Reshaping an antibody against a Pithovirus transmembrane protein

The starting design was an antibody Fv, a paired heavy chain (HC) and light chain (LC), set against a largely helical sequence from a Pithovirus transmembrane protein.

Target: MSARYLEAKKVYGEDPATLLRRMEAIYIHLSQKRNITCLELLNKWIAWDLIRSLYPIVSAYEKKIN

Starting design: VH: QVQLVQSGAEVKKPGSSVKVSCKASGGTSSSLSISWVRQAPGQGLEWMGWIHRRVGITNYAQKFQGRVIITADESSNTAYMELNSLKSEDTAVYYCAKNLMYLSGDSANGVIMWLDIWGQGTMVTVSS VL: DIVLTQTPLSLPVSLGDQASISCRSSQSLLDSNGNNNLHWYLQKPGQSPKLLIYKVSNRASGVPDRFSGSGSGTDFTLKISRVEAEDLGVYFCSQTDSSLRITFGAGTKLELK

A model of the two together, with the target as the first chain:
Amino acid sequence: MSARYLEAKKVYGEDPATLLRRMEAIYIHLSQKRNITCLELLNKWIAWDLIRSLYPIVSAYEKKIN
Amino acid sequence: QVQLVQSGAEVKKPGSSVKVSCKASGGTSSSLSISWVRQAPGQGLEWMGWIHRRVGITNYAQKFQGRVIITADESSNTAYMELNSLKSEDTAVYYCAKNLMYLSGDSANGVIMWLDIWGQGTMVTVSS
Amino acid sequence: DIVLTQTPLSLPVSLGDQASISCRSSQSLLDSNGNNNLHWYLQKPGQSPKLLIYKVSNRASGVPDRFSGSGSGTDFTLKISRVEAEDLGVYFCSQTDSSLRITFGAGTKLELK
């Protein structure tokens, strides 16, 4: 398991690939919503920041095992 | 690793304003959320507010509402804290710190937030 | 606002002692997903505060195993199994409330006897 993947799992306390999928679902849902609240807008961009951080880590790990 | 570098020490008169800068450097495009925390001499930590730079949303501690303005410049990767109507009790070291934000739920619920990287601090002295 | 009460405010120790610091919250910090928004910082003499433990029990990068955090709801504890000279300083607990506002405890000064 790559060192970056293990570090991310430690930081967030859950599997990085699972976290990434969950953040993508949240981001897509909130991106499609027309009348979002200020809190929902913040949550959308928290999800985006996590996606940007996790995507290269998870992508590199998945290529290695495939 | 991301580093936060703050502007230099300032000496101010009562009634004036101060604007402290906090520049993020090193690493890749990083967290877009910055908190400001102050510490008077010999005292504890006092959170003033934060900004999420991408959204432009700010959140201020009630004590500082109306006196503090937190802003950010995306292009220079710099956040600013301006404190107005300075008093001697505002003499303190002012820190910026990067908020790490995490969503704990499945339905965009439960923001968990901590201050993962801190700047070196900026001493602001307010004296007559 | 949520108040965090740290005890003791001053903790004199000898090197090698075990140290234990309490942080009590005026309201439960447990969210609906079972997470507590409670964190610990260490400020060594003459330095900026530094993240020590986040989400109750997770050590930040570079924090040695002798540091451990525990607790849930309103009662939280930071333990140091064997105090070293580099551990001296002021320990702050911190919380983030549901309005995303942050408060700190008053701090606990870990100092030599």

Every structure and outcome here was computed, with no laboratory measurement behind it. Numbering runs sequentially along each chain rather than following an antibody scheme. Binder residues are marked HC or LC, and unmarked residues belong to the target.

CDR-H3 lay across the target's helices, with HC L103 nestled among M23, I26, N43, I46 and A47. CDR-H2 met the stretch from L41 to D49, while the light chain reached the backbone of K10, V11 and Y12. Each mutant was made from the best design so far, the template, and compared with it.

The first mutant carried HC H52R, at a CDR-H2 histidine that rested against L42. With this change, the binder was predicted to grip the target worse. The arginine formed a salt bridge with D49, hydrogen-bonded to the W45 backbone and touched I46, but it left L42, and HC R54, V55 and A108 lost packing contacts. The new salt bridge probably could not repay that disruption.

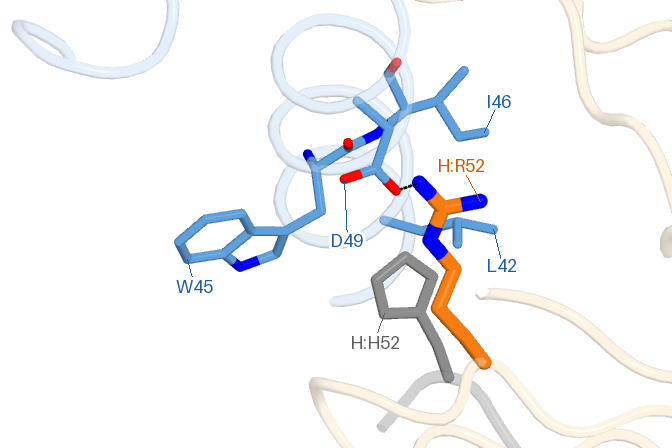
HC H52R near target L42, W45, I46 and D49, with the old side chain gray, the new one orange and target residues blue. Each close-up shows one of several predicted models, with close polar atoms joined by dashes; the discussion ignores those that don't recur across predictions.

Next came HC S33A, H52F and R54K. The serine had no lasting contact, the histidine touched L42, and the arginine lay against W45, paired with D49 but close to the like-charged R52. This form of the binder was predicted to grip more tightly, and it became the template. HC F52 spread across L42, W45 and I46, while HC A33 and K54 made no consistent contact. The backbones of HC S30 and L32 gained hydrogen bonds to S53 and D49. A nonpolar ring on a greasy patch and relief of charge repulsion are both plausible reasons, though no change was tested alone.

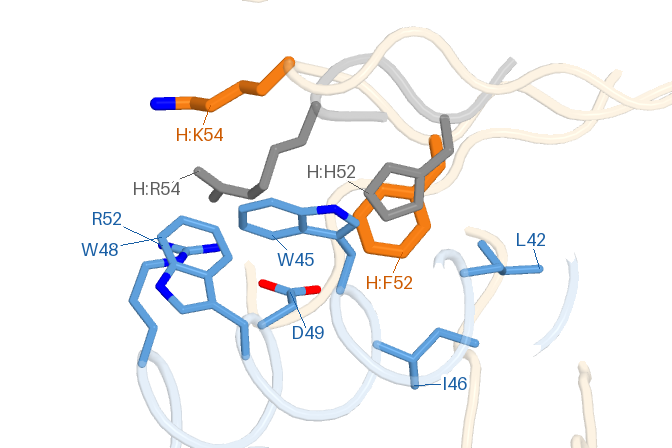
HC H52F and R54K near target L42, W45, I46, D49 and R52.

HC S31Y, L32R and W50L followed. The serine grazed D49, the leucine touched and backbone-bonded to it, and the tryptophan leaned on L42. The modelled effect on binding was to weaken it greatly. HC R32 hydrogen-bonded to Y12 and S53, but HC Y31 and L50 found no settled partner, and HC F52 slipped off W45. Shrinking the tryptophan may have removed support for this patch, although the CDR-H1 changes could share the blame.

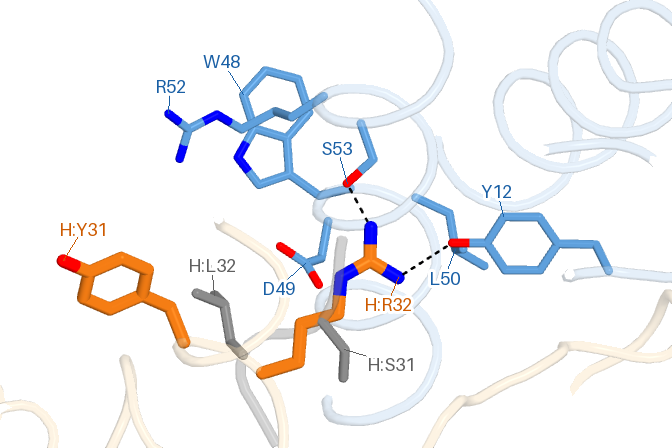
HC L32R and S31Y near target Y12, D49, R52 and S53.

Another mutant combined HC G105R and D106F with LC Y54N. The glycine's backbone bonded to R22, and the aspartate skimmed R22 and I26. The tyrosine, a framework residue, lay against Y12 and G13 and bonded to the backbone of K10, V11 and G13. Should these changes be made, the prediction ran, recognition would continue about unaltered. HC F106 reached A25, I26 and H29, but HC R105 made only glancing contact, and LC N54 kept just the V11 bond. Gains and losses may have cancelled, and the template stayed.

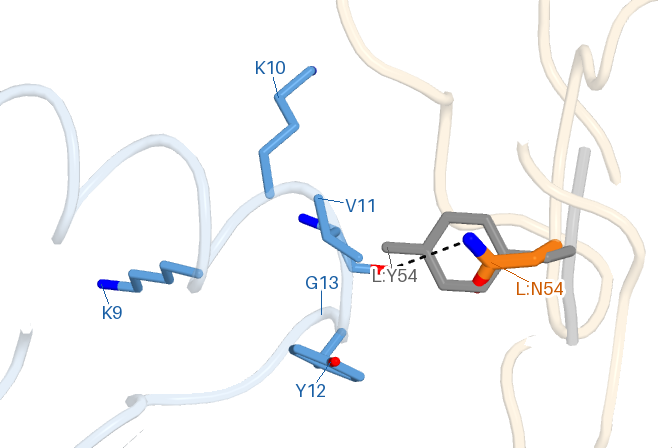
LC Y54N beside target K9 through G13.

HC Y102F removed the hydroxyl from a CDR-H3 tyrosine that touched Y12, E14 and L19 and hydrogen-bonded to E14 and R22. The expected effect on affinity was detrimental. The ring stayed against Y12 and L19, but its hydrogen bonds vanished, as did the CDR-H1 backbone bonds to D49 and S53. In this template, those polar links apparently mattered.

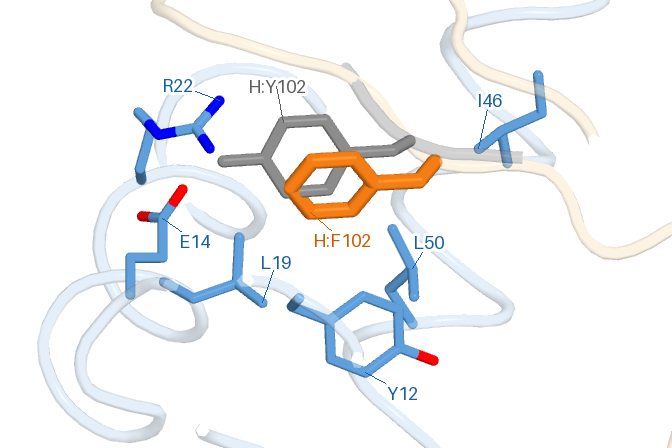
HC Y102F near target Y12, E14, L19 and R22.

HC W50L, F52Y and M101F altered residues that touched, respectively, L42, the whole L42/W45/I46 patch, and I46. With these changes, the modelled binder gripped far worse. HC Y52 traded packing against W45 for a bond to its backbone, HC F101 stayed on I46, and HC L50 lost touch with the target. This second steep decline involving HC W50L cast suspicion on it without isolating it.

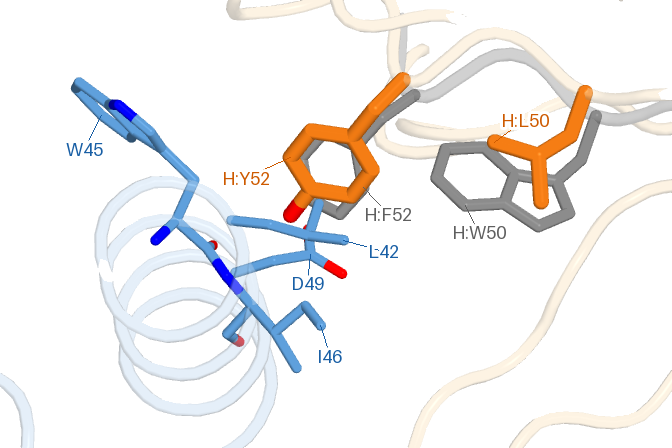
HC F52Y and W50L near target L42, W45, I46 and D49.

LC Y54N was then tried alone, replacing the tyrosine that lay along K10 through G13. This form was predicted to grip more tightly and became the template. The asparagine kept only the bond to the V11 backbone, so the contacts do not explain the gain. Perhaps a compact polar side chain fits more easily beside this turn. The result also suggested that HC G105R and D106F, taken together, had offset the benefit earlier.

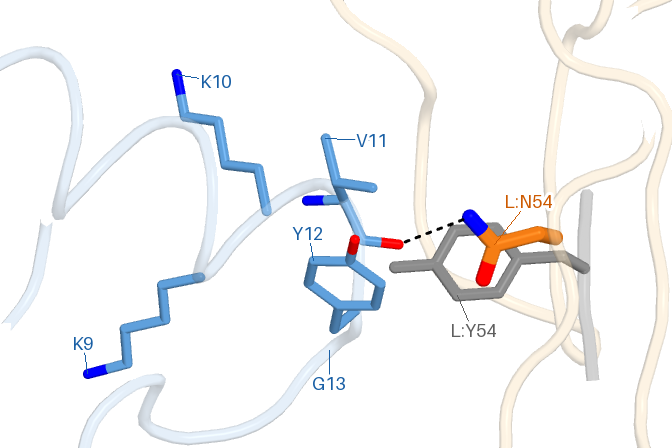
LC Y54N on its own, beside target K9 through G13.

HC D106L and N109E changed an aspartate lying against R22 and an asparagine that brushed N43. Their computed effect was to leave binding about as it was. Both replacements made much the same contacts, suggesting that neither spot was demanding. HC G105 lost its backbone bond to R22, while LC N58 gained one to the K10 backbone.

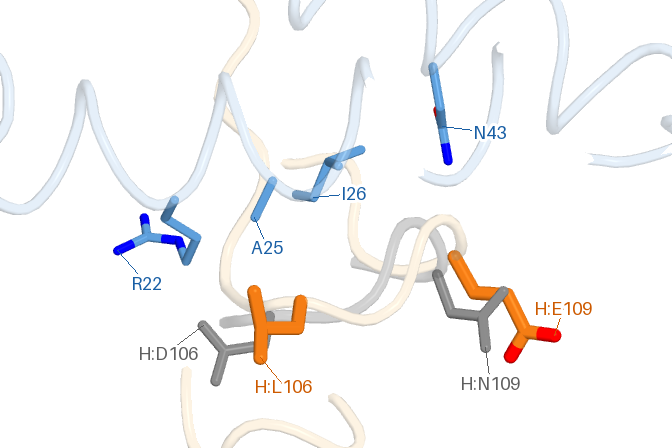
HC D106L and N109E near target R22, A25, I26 and N43.

HC L103Q and D106Y changed the leucine nestled between the helices and, again, the aspartate against R22. Recognition was expected to continue largely unaltered. The glutamine kept M23, I26 and the backbone bond to R22, but gave up I46 and A47 and hydrogen-bonded to N43. HC Y106 lay against R22 and A25, and HC Y102 lost its bonds to E14 and R22. The new contacts may have balanced the losses.

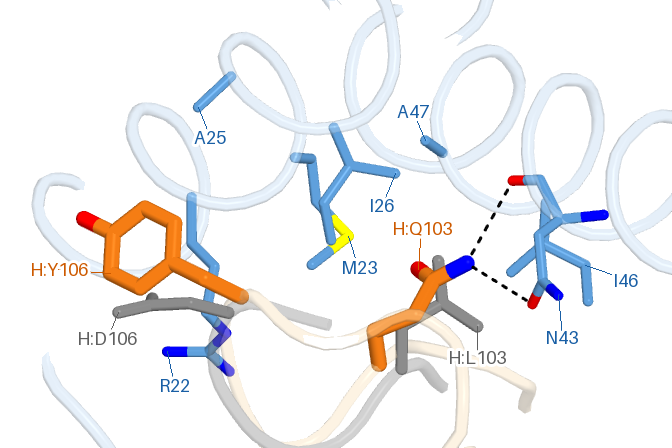
HC L103Q and D106Y near target R22, M23, I26, N43, I46 and A47.

HC L103I swapped the same leucine, with its contacts from M23 to A47, for its isomer. No real effect on affinity was expected. Isoleucine reproduced the leucine's contacts, so the pocket seemed to accept either branching pattern.

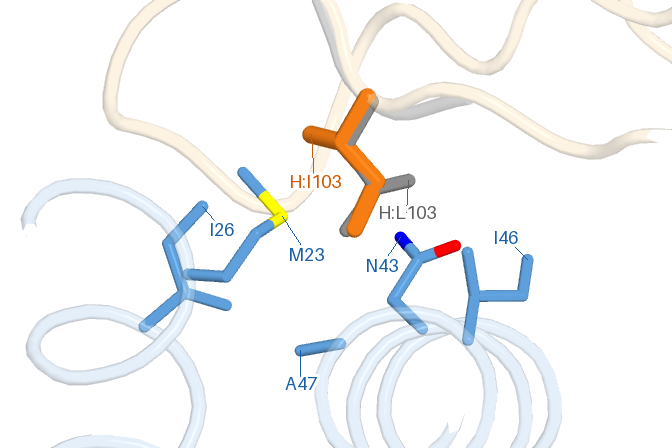
HC L103I among target M23, I26, N43, I46 and A47.

HC G105H and V111I replaced the glycine bonded to R22 and a valine touching I46. With this pair, the binder was predicted to grip worse. The isoleucine extended to L42 and N43, but the histidine only skimmed R22 and I26. Backbone bonds to R22 and N43 shifted from HC G105 and A108 to HC S104 and D106, hinting that added bulk pushed the loop into a less favorable arrangement.

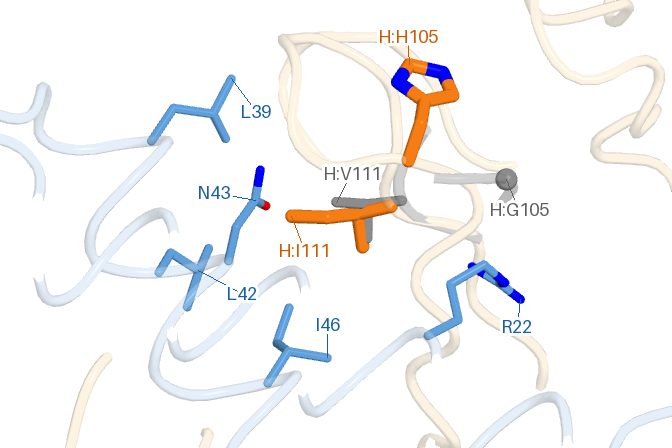
HC V111I and G105H near target R22, L42, N43 and I46.

HC S30K, M101D and G105P changed a serine backbone-bonded to R52, the methionine on I46 and the glycine bonded to R22. This form was predicted to grip far less tightly. It could not be placed reliably on the target, so there were no contacts to interpret. Lysine near R52, a charge against I46 and a rigid proline in the loop were all plausible liabilities.

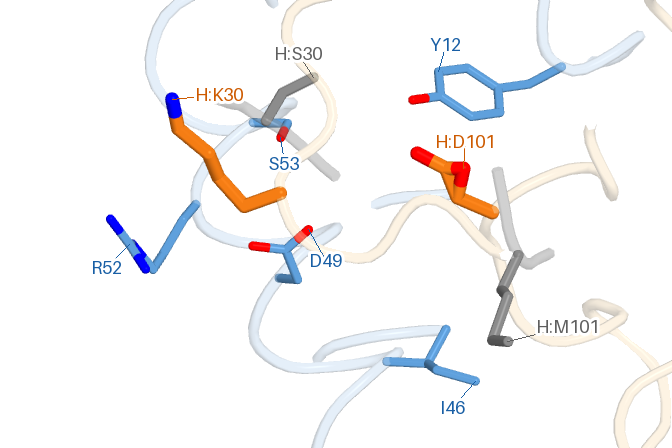
HC S30K and M101D with target I46, D49, R52 and S53.

HC M101W enlarged the methionine that touched I46. The modelled effect was to leave binding essentially as it was. Tryptophan also rested on I46 and found no further partners, so its extra size apparently bought nothing.

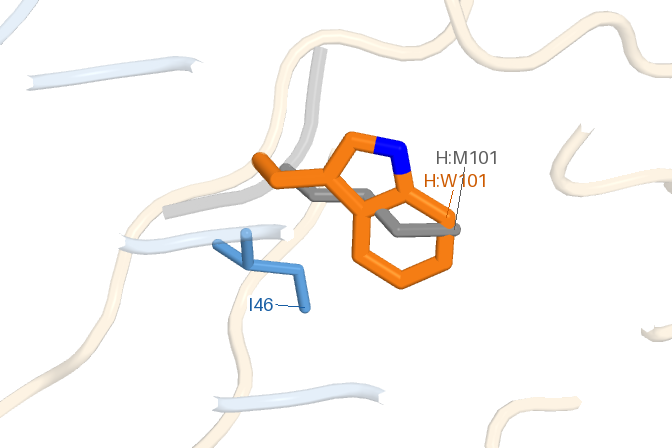
HC M101W beside target I46.

HC D106A trimmed the aspartate lying against R22. Recognition was predicted to carry on about unaltered. The alanine left R22 and merely grazed I26, suggesting that the aspartate contributed little despite its oppositely charged neighbor.

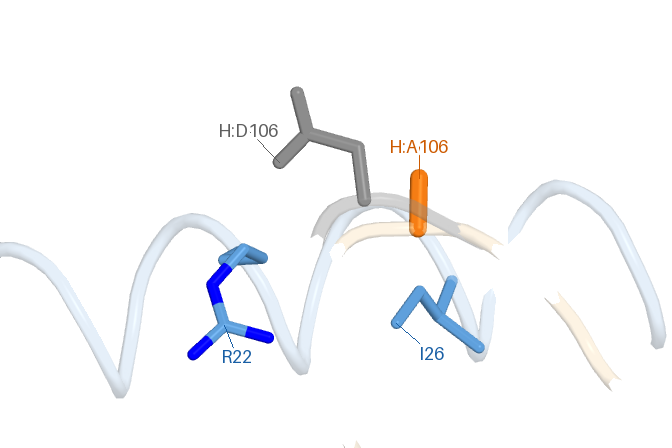
HC D106A near target R22 and I26.

HC Y102F returned alongside LC R59Y. The tyrosine still touched Y12, E14 and L19 and bonded to E14 and R22, while the CDR-L2 arginine grazed K10. The expected effect on affinity was beneficial, and this mutant became the template. HC F102 again kept Y12 and L19 without the hydrogen bonds, and LC Y59 only brushed K10 and V11. The contacts do not explain the gain, though removing a positive charge near K10 may have helped. HC Y102F alone had hurt before, but the template had since acquired LC Y54N, so the credit could not be assigned.

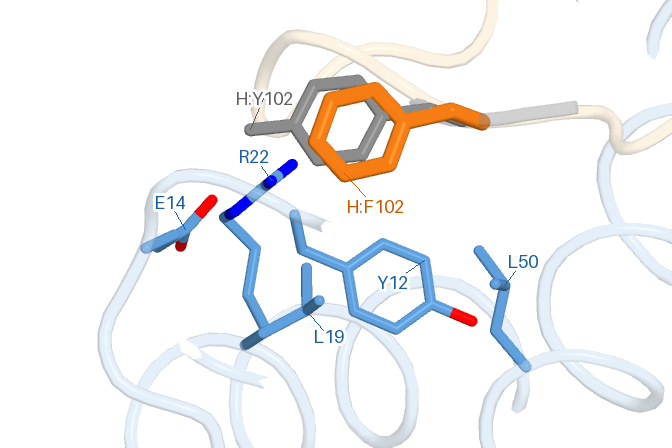
HC Y102F near target Y12, E14, L19 and R22.

That mutant was the best overall, predicted to bind far better than the start and with a confidently modelled interface. It carried HC S33A, H52F, R54K and Y102F, plus LC Y54N and R59Y.

Final design: VH: QVQLVQSGAEVKKPGSSVKVSCKASGGTSSSLAISWVRQAPGQGLEWMGWIFRKVGITNYAQKFQGRVIITADESSNTAYMELNSLKSEDTAVYYCAKNLMFLSGDSANGVIMWLDIWGQGTMVTVSS VL: DIVLTQTPLSLPVSLGDQASISCRSSQSLLDSNGNNNLHWYLQKPGQSPKLLINKVSNYASGVPDRFSGSGSGTDFTLKISRVEAEDLGVYFCSQTDSSLRITFGAGTKLELK

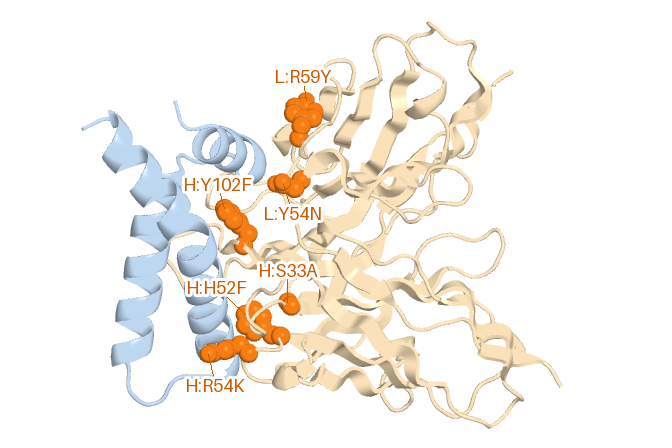
The final complex, with the target pale blue, the binder pale orange and side chains that differ from the start as orange spheres.

For this target, the predictions favor nonpolar cover over L42, W45 and I46, with phenylalanine at HC 52, tryptophan retained at HC 50, and methionine or tryptophan at HC 101. They favor an aromatic ring at HC 102 against Y12 and L19, with the hydroxyl's value depending on context. HC 103 fills the pocket between the helices, where leucine and isoleucine did equally well and glutamine was tolerated alongside another change. Along the K10 to Y12 backbone, the predictions prefer asparagine to tyrosine at LC 54, with LC K55 supplying another hydrogen bond. HC 106 appears permissive.

They argue against arginine at HC 52. Less directly, since these changes came in combinations, they discourage shrinking HC W50, putting a charge at HC 101, replacing HC G105, and placing positive charges beside the target's R52 or K10.